# Reading a nanobody's grip on dihydrofolate reductase, one swap at a time

The target is dihydrofolate reductase from the Patescibacteria group, an enzyme that reduces dihydrofolate to tetrahydrofolate. The binder is a nanobody, a single antibody domain that reaches its target mainly through three loops, CDR1 to CDR3. Structures and outcomes here are all computed, not measured in a lab.

The site poses a mixed chemical problem. Target Phe54, Pro51 and Met28 offer greasy surface, but charged groups sit among them: Lys53, Lys32, Lys29 and Arg60 are positive, and Asp23 is negative. A binder has to cover the grease without leaving those charges unanswered. In the starting design, binder Asp99 and Glu110 pair with target Lys53, while CDR2 lies over Phe54.

Numbering runs sequentially along each chain, so it won't match standard antibody schemes.

Target sequence: MLSLIAAISENNCIGKDNALLWDIPEDMKHFKNVTFGHIVLMGRNTWESIPEKFRPLPNRKNIVITRDMNYEVPEGVEIYSSIDEALERYKNENVFIIGGSSIYKQTIEKAEQLFITEVHKVVDGDVFFPEIDKNLFKEIEREKHEGFDFVLYIRSL

Starting nanobody, the first current lead: QVQLVESGGGVVQAGGSLRLSCAASGSTSRITILAWYRQAPGNVRRLVAAIAKESDFTNYEDSVRGRFTISRDNAENTVSLQMNSLKPEDTAIYYCNVDIRIGSGRKTTESWGQGTQVTVSS

Predicted complex (target, then binder):
Amino acid sequence: MLSLIAAISENNCIGKDNALLWDIPEDMKHFKNVTFGHIVLMGRNTWESIPEKFRPLPNRKNIVITRDMNYEVPEGVEIYSSIDEALERYKNENVFIIGGSSIYKQTIEKAEQLFITEVHKVVDGDVFFPEIDKNLFKEIEREKHEGFDFVLYIRSL
Amino acid sequence: QVQLVESGGGVVQAGGSLRLSCAASGSTSRITILAWYRQAPGNVRRLVAAIAKESDFTNYEDSVRGRFTISRDNAENTVSLQMNSLKPEDTAIYYCNVDIRIGSGRKTTESWGQGTQVTVSS
């Protein structure tokens, strides 16, 4: 099963200059709970944005997409130069795309589920999540919080 | 300019428990991660556990997972390490560590405590 997980602003922004645009402790816990025990797949920039003390993300198989096959990673982390190669290798597993923008854009049309934290802000950022096609994805769950919602979209047909 | 003071080290029998505490002072508002490291004789300093300042997100070295618990008290600017089911291989100097944000990006610097000895006898 292929899923995307992201926090996005009202204007689909997910970041600016490798900085977090918001700090939502409940979203960090939600991310951990949703991805625990599964595979997380990310681009190199997303990998490098994780503080070194928290990477590799524990209790999850970590996969990094980079063209640099000599890129050094801790034991147990896997590198692929192709998203499709990694997805084929793990086609029978639960795989979560955790960023960044290029990886989300390449994978959203293949995804079965979108775990979206909708942050109740319009922000001036330069990194964006791809537009969610509402003909392809249907909202099936929404958990409302102060300043954000946890939303689950499922592929329709 | 963050100062760290550790306490709670000592000698304990295998199977016993200890609680380490670390008090942070100075410019603590920019702390992003609090951690415990340890250094066994003849080895490099290694991460034991880390906790985020603004969430419950934690990381543990595999050998301590399920036995040690890291916690923080943001009001008191403290980080603690509850160490249960201690083994002789847990014998080390334990260091408190924090990451401190510099500027507006994700860049950080570190501050270290002086270390506290934990000795686990068989």
């Amino acid at each position: 099963m292929l899923s995307l997980i992201a926090a996005i602003s009202e204007n689909n922004c997910i970041g600016k200059d490798n900085a977090l645009l918001w700090d939502i402790p409940e979203d960090m816990k939600h991310f951990k709970n949703v991805t625990f025990g599964h595979i997380v797949l990310m681009g190199r920039n997303t990998w490098e944005s994780i503080p070194e003390k928290f990477r590799p993300l524990p209790n999850r198989k970590n996969i990094v997409i980079t063209r640099d096959m000599n890129y050094e990673v801790p034991e147990g982390v896997e590198i692929y130069s192709s998203i499709d190669e990694a997805l084929e290798r793990y086609k029978n597993e639960n795989v979560f795309i955790i960023g960044g923008s290029s990886i989300y854009k390449q994978t959203i049309e293949k995804a079965e589920q979108l775990f979206i934290t909708e942050v109740h802000k319009v922000v001036d950022g330069d990194v964006f999540f791809p537009e969610i096609d509402k003909n392809l994805f249907k909202e099936i769950e929404r958990e409302k919080h102060e300043g954000f919602d946890f939303v689950l979209y499922i592929r329709s047909l | 300019q963050v100062q760290l003071v550790e306490s709670g080290g000592g000698v304990v029998q295998a199977g016993g428990s200890l609680r380490l505490s670390c008090a942070a002072s100075g410019s603590t508002s920019r702390i992003t991660i609090l951690a415990w490291y340890r250094q066994a004789p003849g080895n490099v300093r290694r991460l034991v556990a880390a906790i985020a300042k603004e969430s419950d997100f934690t990381n543990y070295e595999d050998s301590v997972r399920g036995r040690f618990t890291i916690s923080r008290d943001n009001a008191e600017n403290t980080v603690s390490l509850q160490m249960n089911s201690l083994k002789p291989e847990d014998t080390a100097i334990y260091y408190c560590n924090v990451d401190i944000r510099i500027g507006s990006g994700r860049k950080t610097t570190e501050s270290w405590g002086q270390g506290t000895q934990v000795t686990v006898s068989s």

1. The first swap is Asn59Leu, in CDR2. The mutant looks like a worse binder than the current lead, by prediction. In the lead, the Asn59 side chain hydrogen-bonds to the backbone of target Lys53 and rests against Phe54. The leucine model is too uncertain to read its contacts. A likely reason is that leucine, being purely greasy, cannot replace that hydrogen bond. The starting design stays the lead.

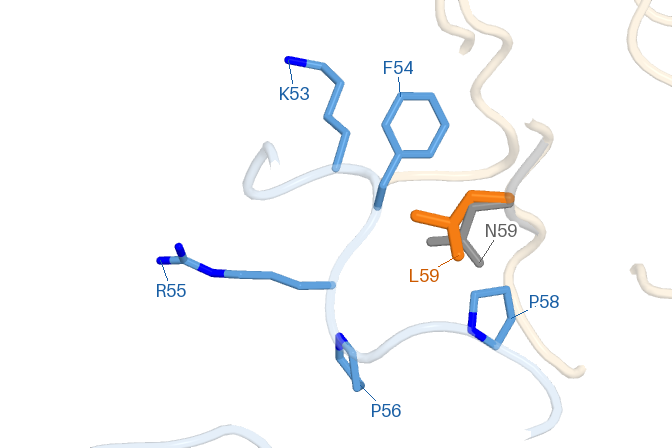
Asn59Leu, with the old side chain in gray, the new one in orange and target residues Lys53, Phe54, Arg55, Pro56 and Pro58 in blue; the mutant is laid onto the earlier design's pose. Only one of the repeated predictions is pictured each time, with dashes for its possible hydrogen bonds; the text follows the consensus of the predictions, so the two can differ.

2. Next comes Asp99Ser, in CDR3. The target is predicted to associate less readily with this mutant than with the current lead. Asp99 forms a salt bridge with target Lys53, and the serine model gives no reliable contacts. Serine carries no charge, so losing the attraction to the lysine probably hurts. The starting design remains in place.

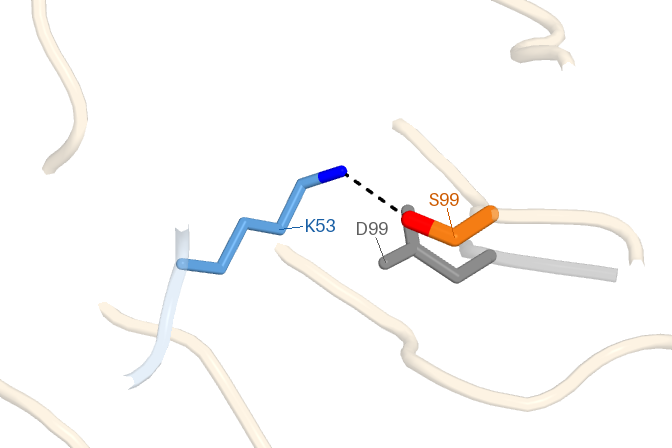
Asp99Ser, shown beside target Lys53.

3. Now the binder is changed by Glu54Arg + Thr58Asp, both in CDR2. What follows for binding is a predicted enhancement. Glu54 sat near target Asp23, negative beside negative; Arg54 forms a salt bridge with it instead. Thr58 had only marginal contact with Phe54 and Pro58, whereas Asp58 pairs with target Lys32. Binder Asn59 also gains contact with Pro58. Better charge matching may explain the gain, but the pair was tested together, so neither swap can claim it. The double mutant becomes the current lead.

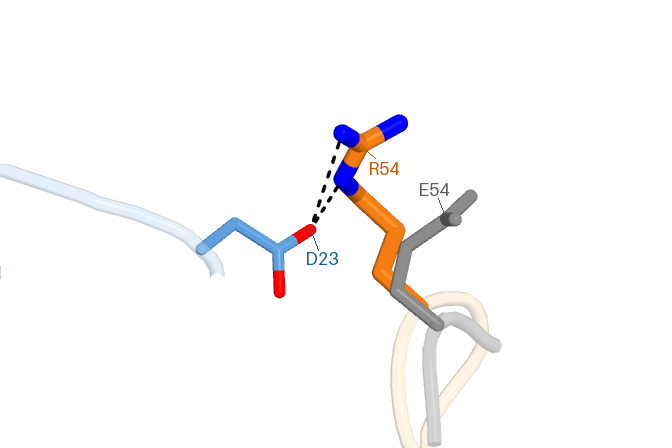
Glu54Arg, shown beside target Asp23.

4. This mutant carries Arg54Asn + Ser104Arg, in CDR2 and CDR3. As far as binding the target goes, the pair is predicted to be detrimental. Asn54 still touches Asp23 and hydrogen-bonds to it, but the salt bridge is gone. Arg104 only grazes Asn18, Ala19 and Leu20, where Ser104 had no steady contact. Elsewhere, Asn59 loses Pro58 and binder Arg106 loses its hold on Asn18. Swapping a full charge for a neutral side chain may contribute, though this test cannot separate the two swaps. The lead is unchanged.

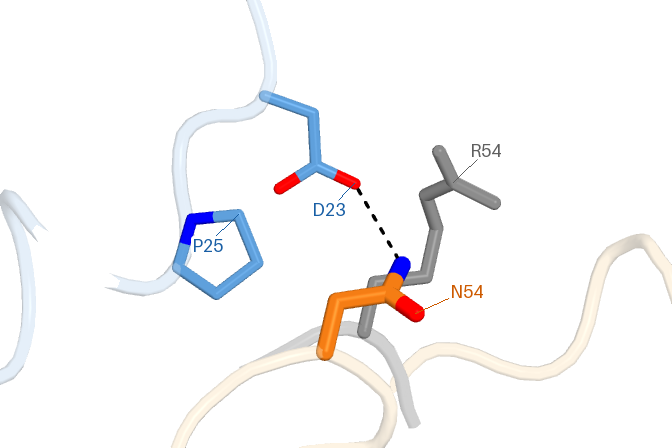
Arg54Asn, shown with target residues Asp23 and Pro25.

5. Position 59 returns with Asn59Trp. Its predicted effect on target engagement is a large reduction relative to the current lead. Asn59 hydrogen-bonds to the Lys53 backbone and touches both Phe54 and Pro58. The tryptophan model is too uncertain to show what replaces those contacts. Tryptophan is far bulkier than asparagine, so it may simply not fit here. Asn59 stays.

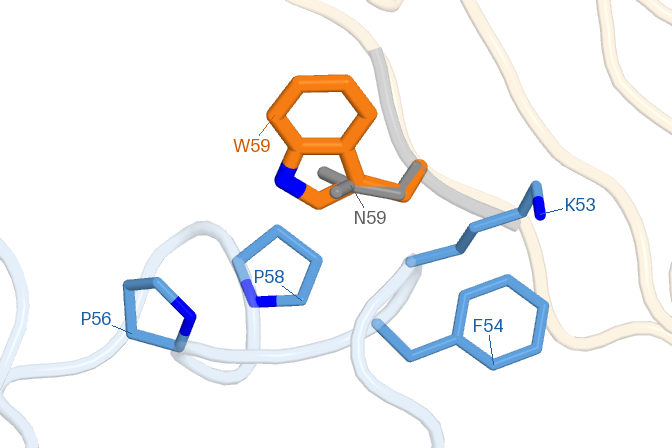
Asn59Trp, shown with target residues Lys53, Phe54, Pro56 and Pro58 and laid onto the earlier design's pose.

6. Two loops change at once in Ile33Val + Asp56Lys. The likely effect is that binding gets much weaker, according to the prediction. Ile33, in CDR1, lies against target Pro51, Lys53 and Phe54; Asp56, in CDR2, is only marginally in touch with Lys32. Neither new side chain can be placed with confidence. Lys56 would put positive charge near a target lysine, a plausible problem, but the test doesn't isolate it from the trimmed side chain at 33. Both swaps are dropped.

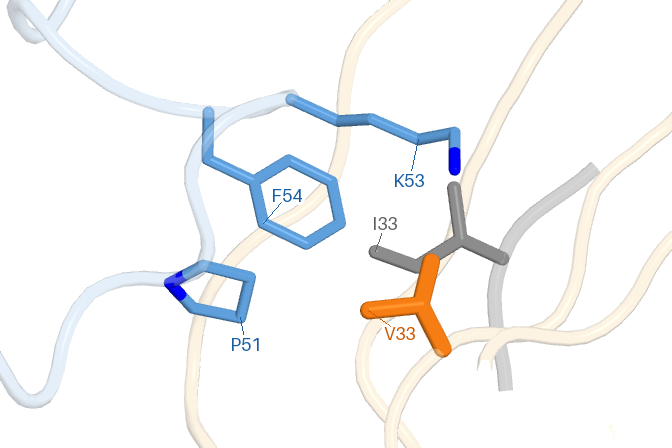
Ile33Val, shown with target residues Pro51, Lys53 and Phe54.

7. Phe57Leu exchanges one greasy CDR2 side chain for a smaller one. The mutant looks like a worse binder than the current lead in the model. Phe57 touches target Met28, Phe54 and Leu57, while Leu57 of the binder keeps only Phe54. Asn59 also loses Pro58, and Arg106 loses its contacts with Asn18. The smaller side chain probably covers too little surface. Phe57 is retained.

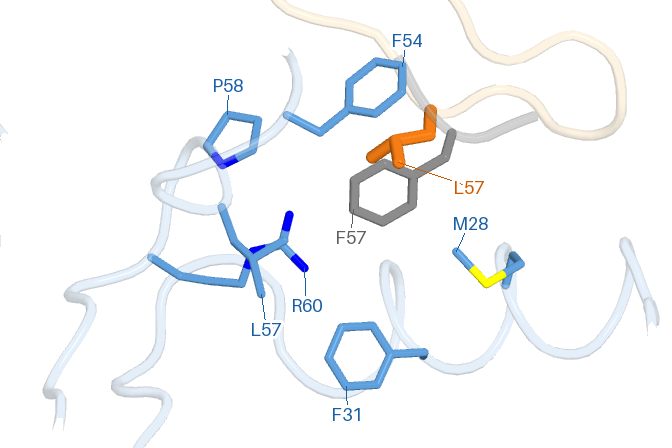
Phe57Leu, shown with target residues Met28, Phe31, Phe54, Leu57, Pro58 and Arg60.

8. Ser55Asn is a polar-for-polar swap in CDR2. The target is predicted to associate about as readily with this mutant as with the current lead. Serine and asparagine both rest against target Met28, and the only listed loss is binder Phe57's contact with target Leu57. The similar polarity and shared contact fit a near tie. The lead keeps Ser55.

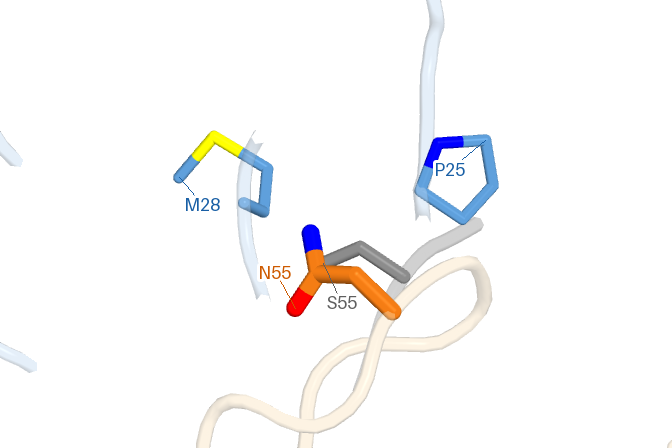
Ser55Asn, shown with target residues Pro25 and Met28.

9. Here the binder is changed by Arg54Asn alone. What follows for binding is a predicted impairment. The salt bridge to Asp23 disappears, Asn54 makes only slight contact with Asp23 and Pro25, and Asn59 loses Pro58. Asparagine is shorter as well as uncharged, so reduced reach may matter. This isolates half of the earlier pair: losing Arg54 is enough to cost predicted binding, without any change at 104. Arg54 stays.

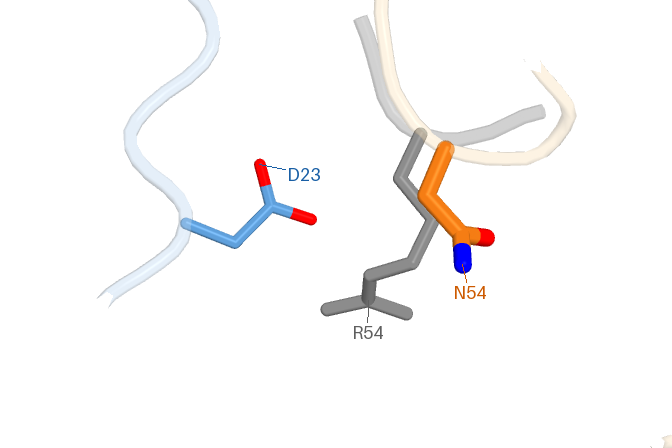
Arg54Asn on its own, shown beside target Asp23.

10. Ile51Lys puts a charge into CDR2. As far as binding the target goes, it is predicted to be strongly detrimental. Position 51 hardly meets Phe54 with either side chain, so its own contacts don't explain the drop. The damage shows up nearby: Phe57 loses Leu57, and Asn59 loses both Phe54 and Pro58. A charged side chain in a greasy one's place may disturb the loop. Ile51 stays.

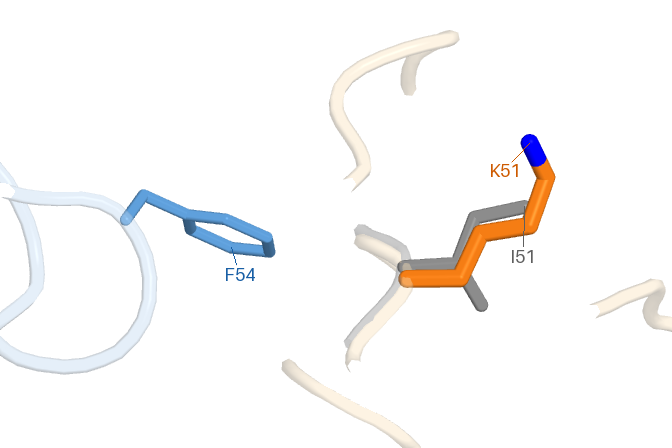
Ile51Lys, shown beside target Phe54.

11. Ala52Met lengthens a greasy side chain in CDR2. Its predicted effect on target engagement is an improvement relative to the current lead. Ala52 touches only Phe54; Met52 touches Phe54 and Met28. Phe57 trades Leu57 for Pro58, while Arg106 loses its contacts with Asn18. The extra greasy coverage probably outweighs those losses. Met52 is carried forward in the new lead.

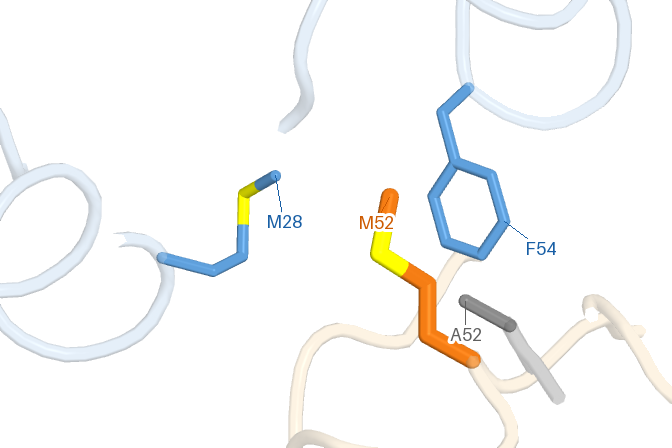
Ala52Met, shown with target residues Met28 and Phe54.

12. Phe57Glu replaces an aromatic ring with a negative charge. The likely effect is that binding gets stronger, by prediction. Phe57 touched Met28, Lys32, Phe54 and Pro58. Glu57 gives up Met28, keeps the other three and adds a salt bridge with target Arg60. Nearby, Ser55 gains contact with Lys29 and a hydrogen bond from its backbone to Lys32, while the Asp56 backbone loses its own bond to Lys32. A negative group between two positive ones is a sensible match. Glu57 joins the current lead.

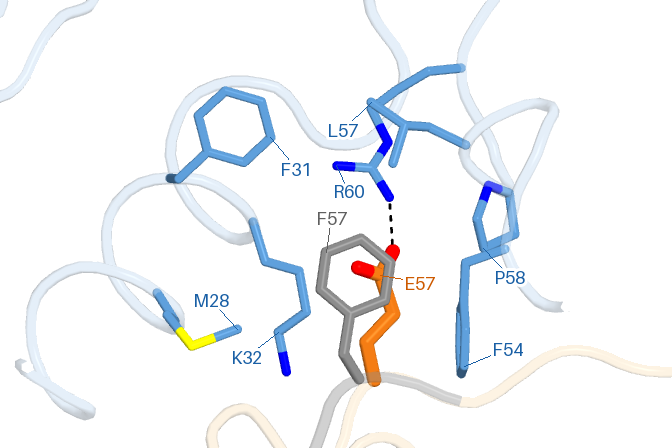
Phe57Glu, shown with target residues Met28, Phe31, Lys32, Phe54, Leu57, Pro58 and Arg60.

13. Arg106Thr moves attention to CDR3. The mutant looks like neither a better nor a worse binder than the current lead, as predicted. Arg106 has a backbone-to-backbone hydrogen bond with target Asn18; Thr106 loses it but rests against Leu20. One contact may roughly offset the other. The lead keeps Arg106.

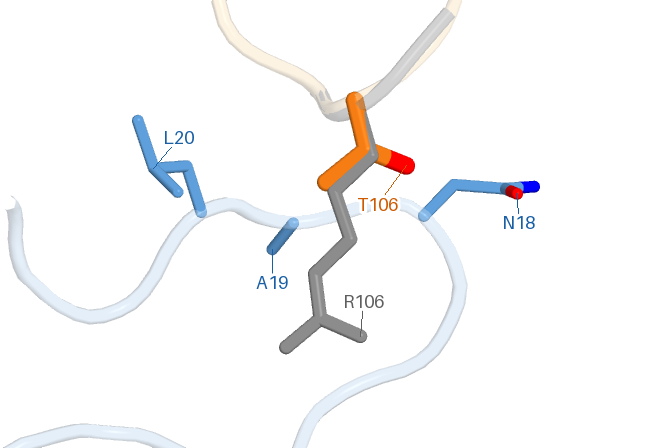
Arg106Thr, shown with target residues Asn18, Ala19 and Leu20.

14. Arg54Glu reverses the charge facing Asp23. The target is nevertheless predicted to associate about as readily with this mutant as with the current lead. The salt bridge goes, and Met52 loses Met28, but Glu54 still covers Pro25 and Met28, as Arg54 did. That retained contact may compensate, so the charge pairing looks less decisive in this lead than it first seemed. Arg54 stays.

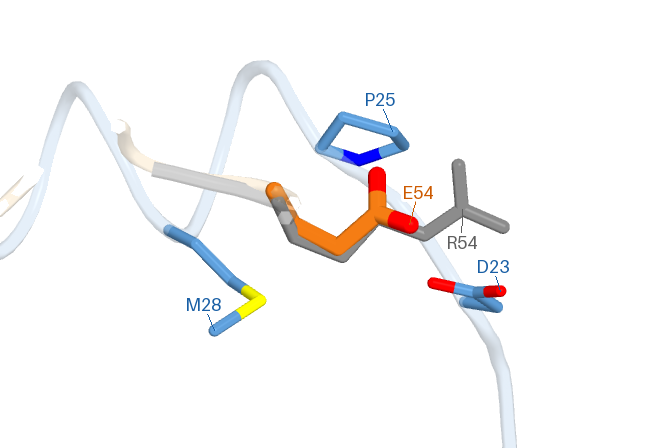
Arg54Glu, shown with target residues Asp23, Pro25 and Met28.

15. The binder is changed by Asp56Trp + Arg106Met. What follows for binding is a large predicted impairment. Trp56 lies against Lys29, and Met106 trades its backbone bond with Asn18 for contact with Leu20. Meanwhile Arg54 loses Met28, and Ser55 loses Lys29 and its backbone bond to Lys32. Bulky tryptophan may disrupt its CDR2 neighbors, but the two swaps aren't separated. The lead stands.

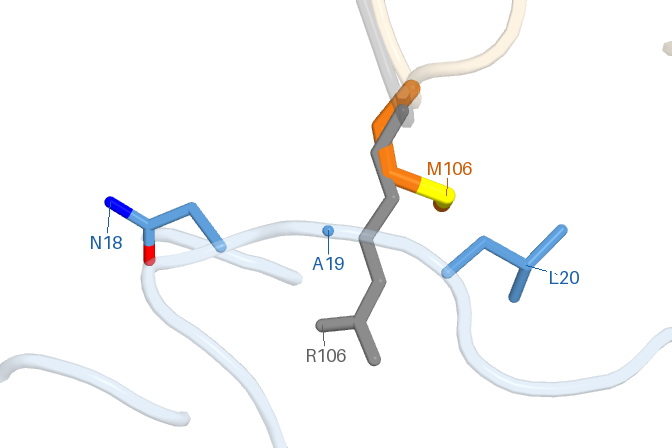
Arg106Met, shown with target residues Asn18, Ala19 and Leu20.

16. Glu57Arg flips the charge at position 57. As far as binding the target goes, it is predicted to be strongly detrimental. The salt bridge with Arg60 is lost, along with contacts to Lys32 and Pro58. Arg57 touches Met28 and Phe54 instead, the whole pose shifts, and Arg54 loses its salt bridge with Asp23. Positive charge facing Arg60 and Lys32 is the likely culprit. Glu57 stays.

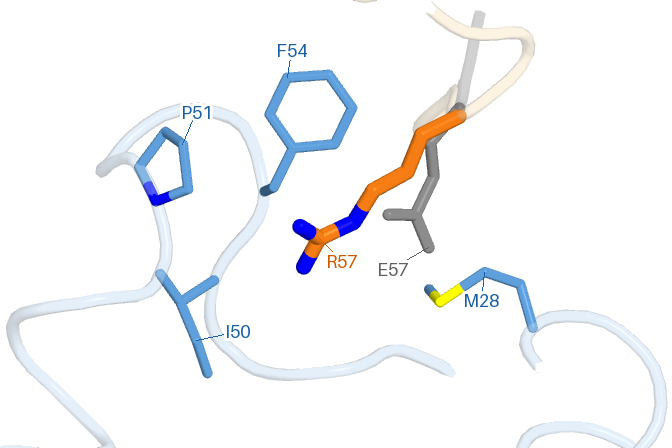
Glu57Arg, shown with target residues Met28, Ile50, Pro51 and Phe54, the old binder laid onto the new pose.

17. Arg54Lys + Gly105Ser pairs a like-charged swap in CDR2 with a small one in CDR3. The predicted effect on target engagement is comparable to the current lead. Lys54 keeps the salt bridge with Asp23 and the contacts with Pro25 and Met28. Ser105, like Gly105, only skims Asn18, Ala19 and Leu20. Keeping both charge and reach at 54 fits the tie. The lead is unchanged.

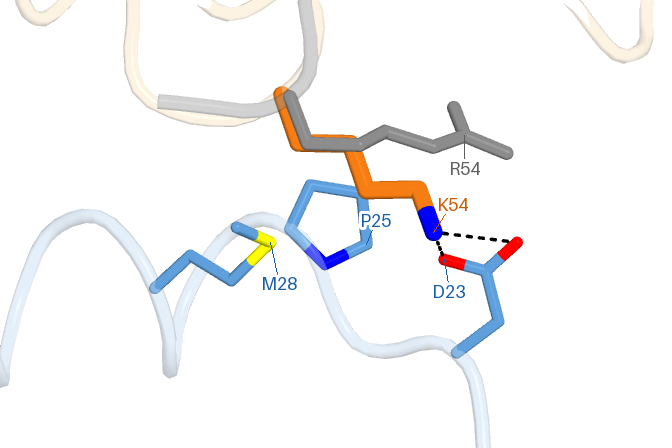
Arg54Lys, shown with target residues Asp23, Pro25 and Met28.

The best design overall therefore carries Glu54Arg, Thr58Asp, Ala52Met and Phe57Glu, and is predicted to bind far better than the starting nanobody.

Final nanobody: QVQLVESGGGVVQAGGSLRLSCAASGSTSRITILAWYRQAPGNVRRLVAAIMKRSDEDNYEDSVRGRFTISRDNAENTVSLQMNSLKPEDTAIYYCNVDIRIGSGRKTTESWGQGTQVTVSS

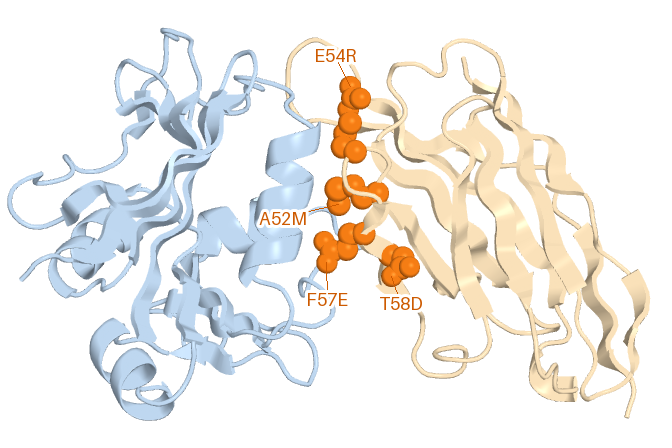
The whole final complex, with the target in pale blue, the binder in pale orange and the side chains that differ from the start as orange spheres.

What does this target want from a binder? The predictions favor a CDR2 that matches both grease and charge. Position 52 favors a long greasy side chain that spans Met28 and Phe54. Position 57 favors a negative one between Lys32 and Arg60: glutamate outranks phenylalanine, leucine falls behind phenylalanine, and arginine fares very badly.

Position 59 favors asparagine, which reaches the Lys53 backbone; leucine and tryptophan both lose out. Position 54 seems to need reach over Pro25 and Met28 more than one particular charge, since arginine, lysine (tested alongside Gly105Ser) and glutamate come out about level in the later lead, while asparagine does worse in an earlier one. Asp58 arrived together with Arg54, so its own value is unknown, and its bridge to Lys32 is not among the final design's listed contacts.

In CDR3, an acid at 99 is favored opposite Lys53. Asn97 and Glu110 also engage that lysine, but neither was varied. Positions 55 and 106 tolerate the single swaps tried, to asparagine and threonine.

The predictions advise against a lysine at 51 and positive charge at 57. Changes at 33 and 56 call for caution too, though they were only tested in pairs, so the blame there remains unassigned.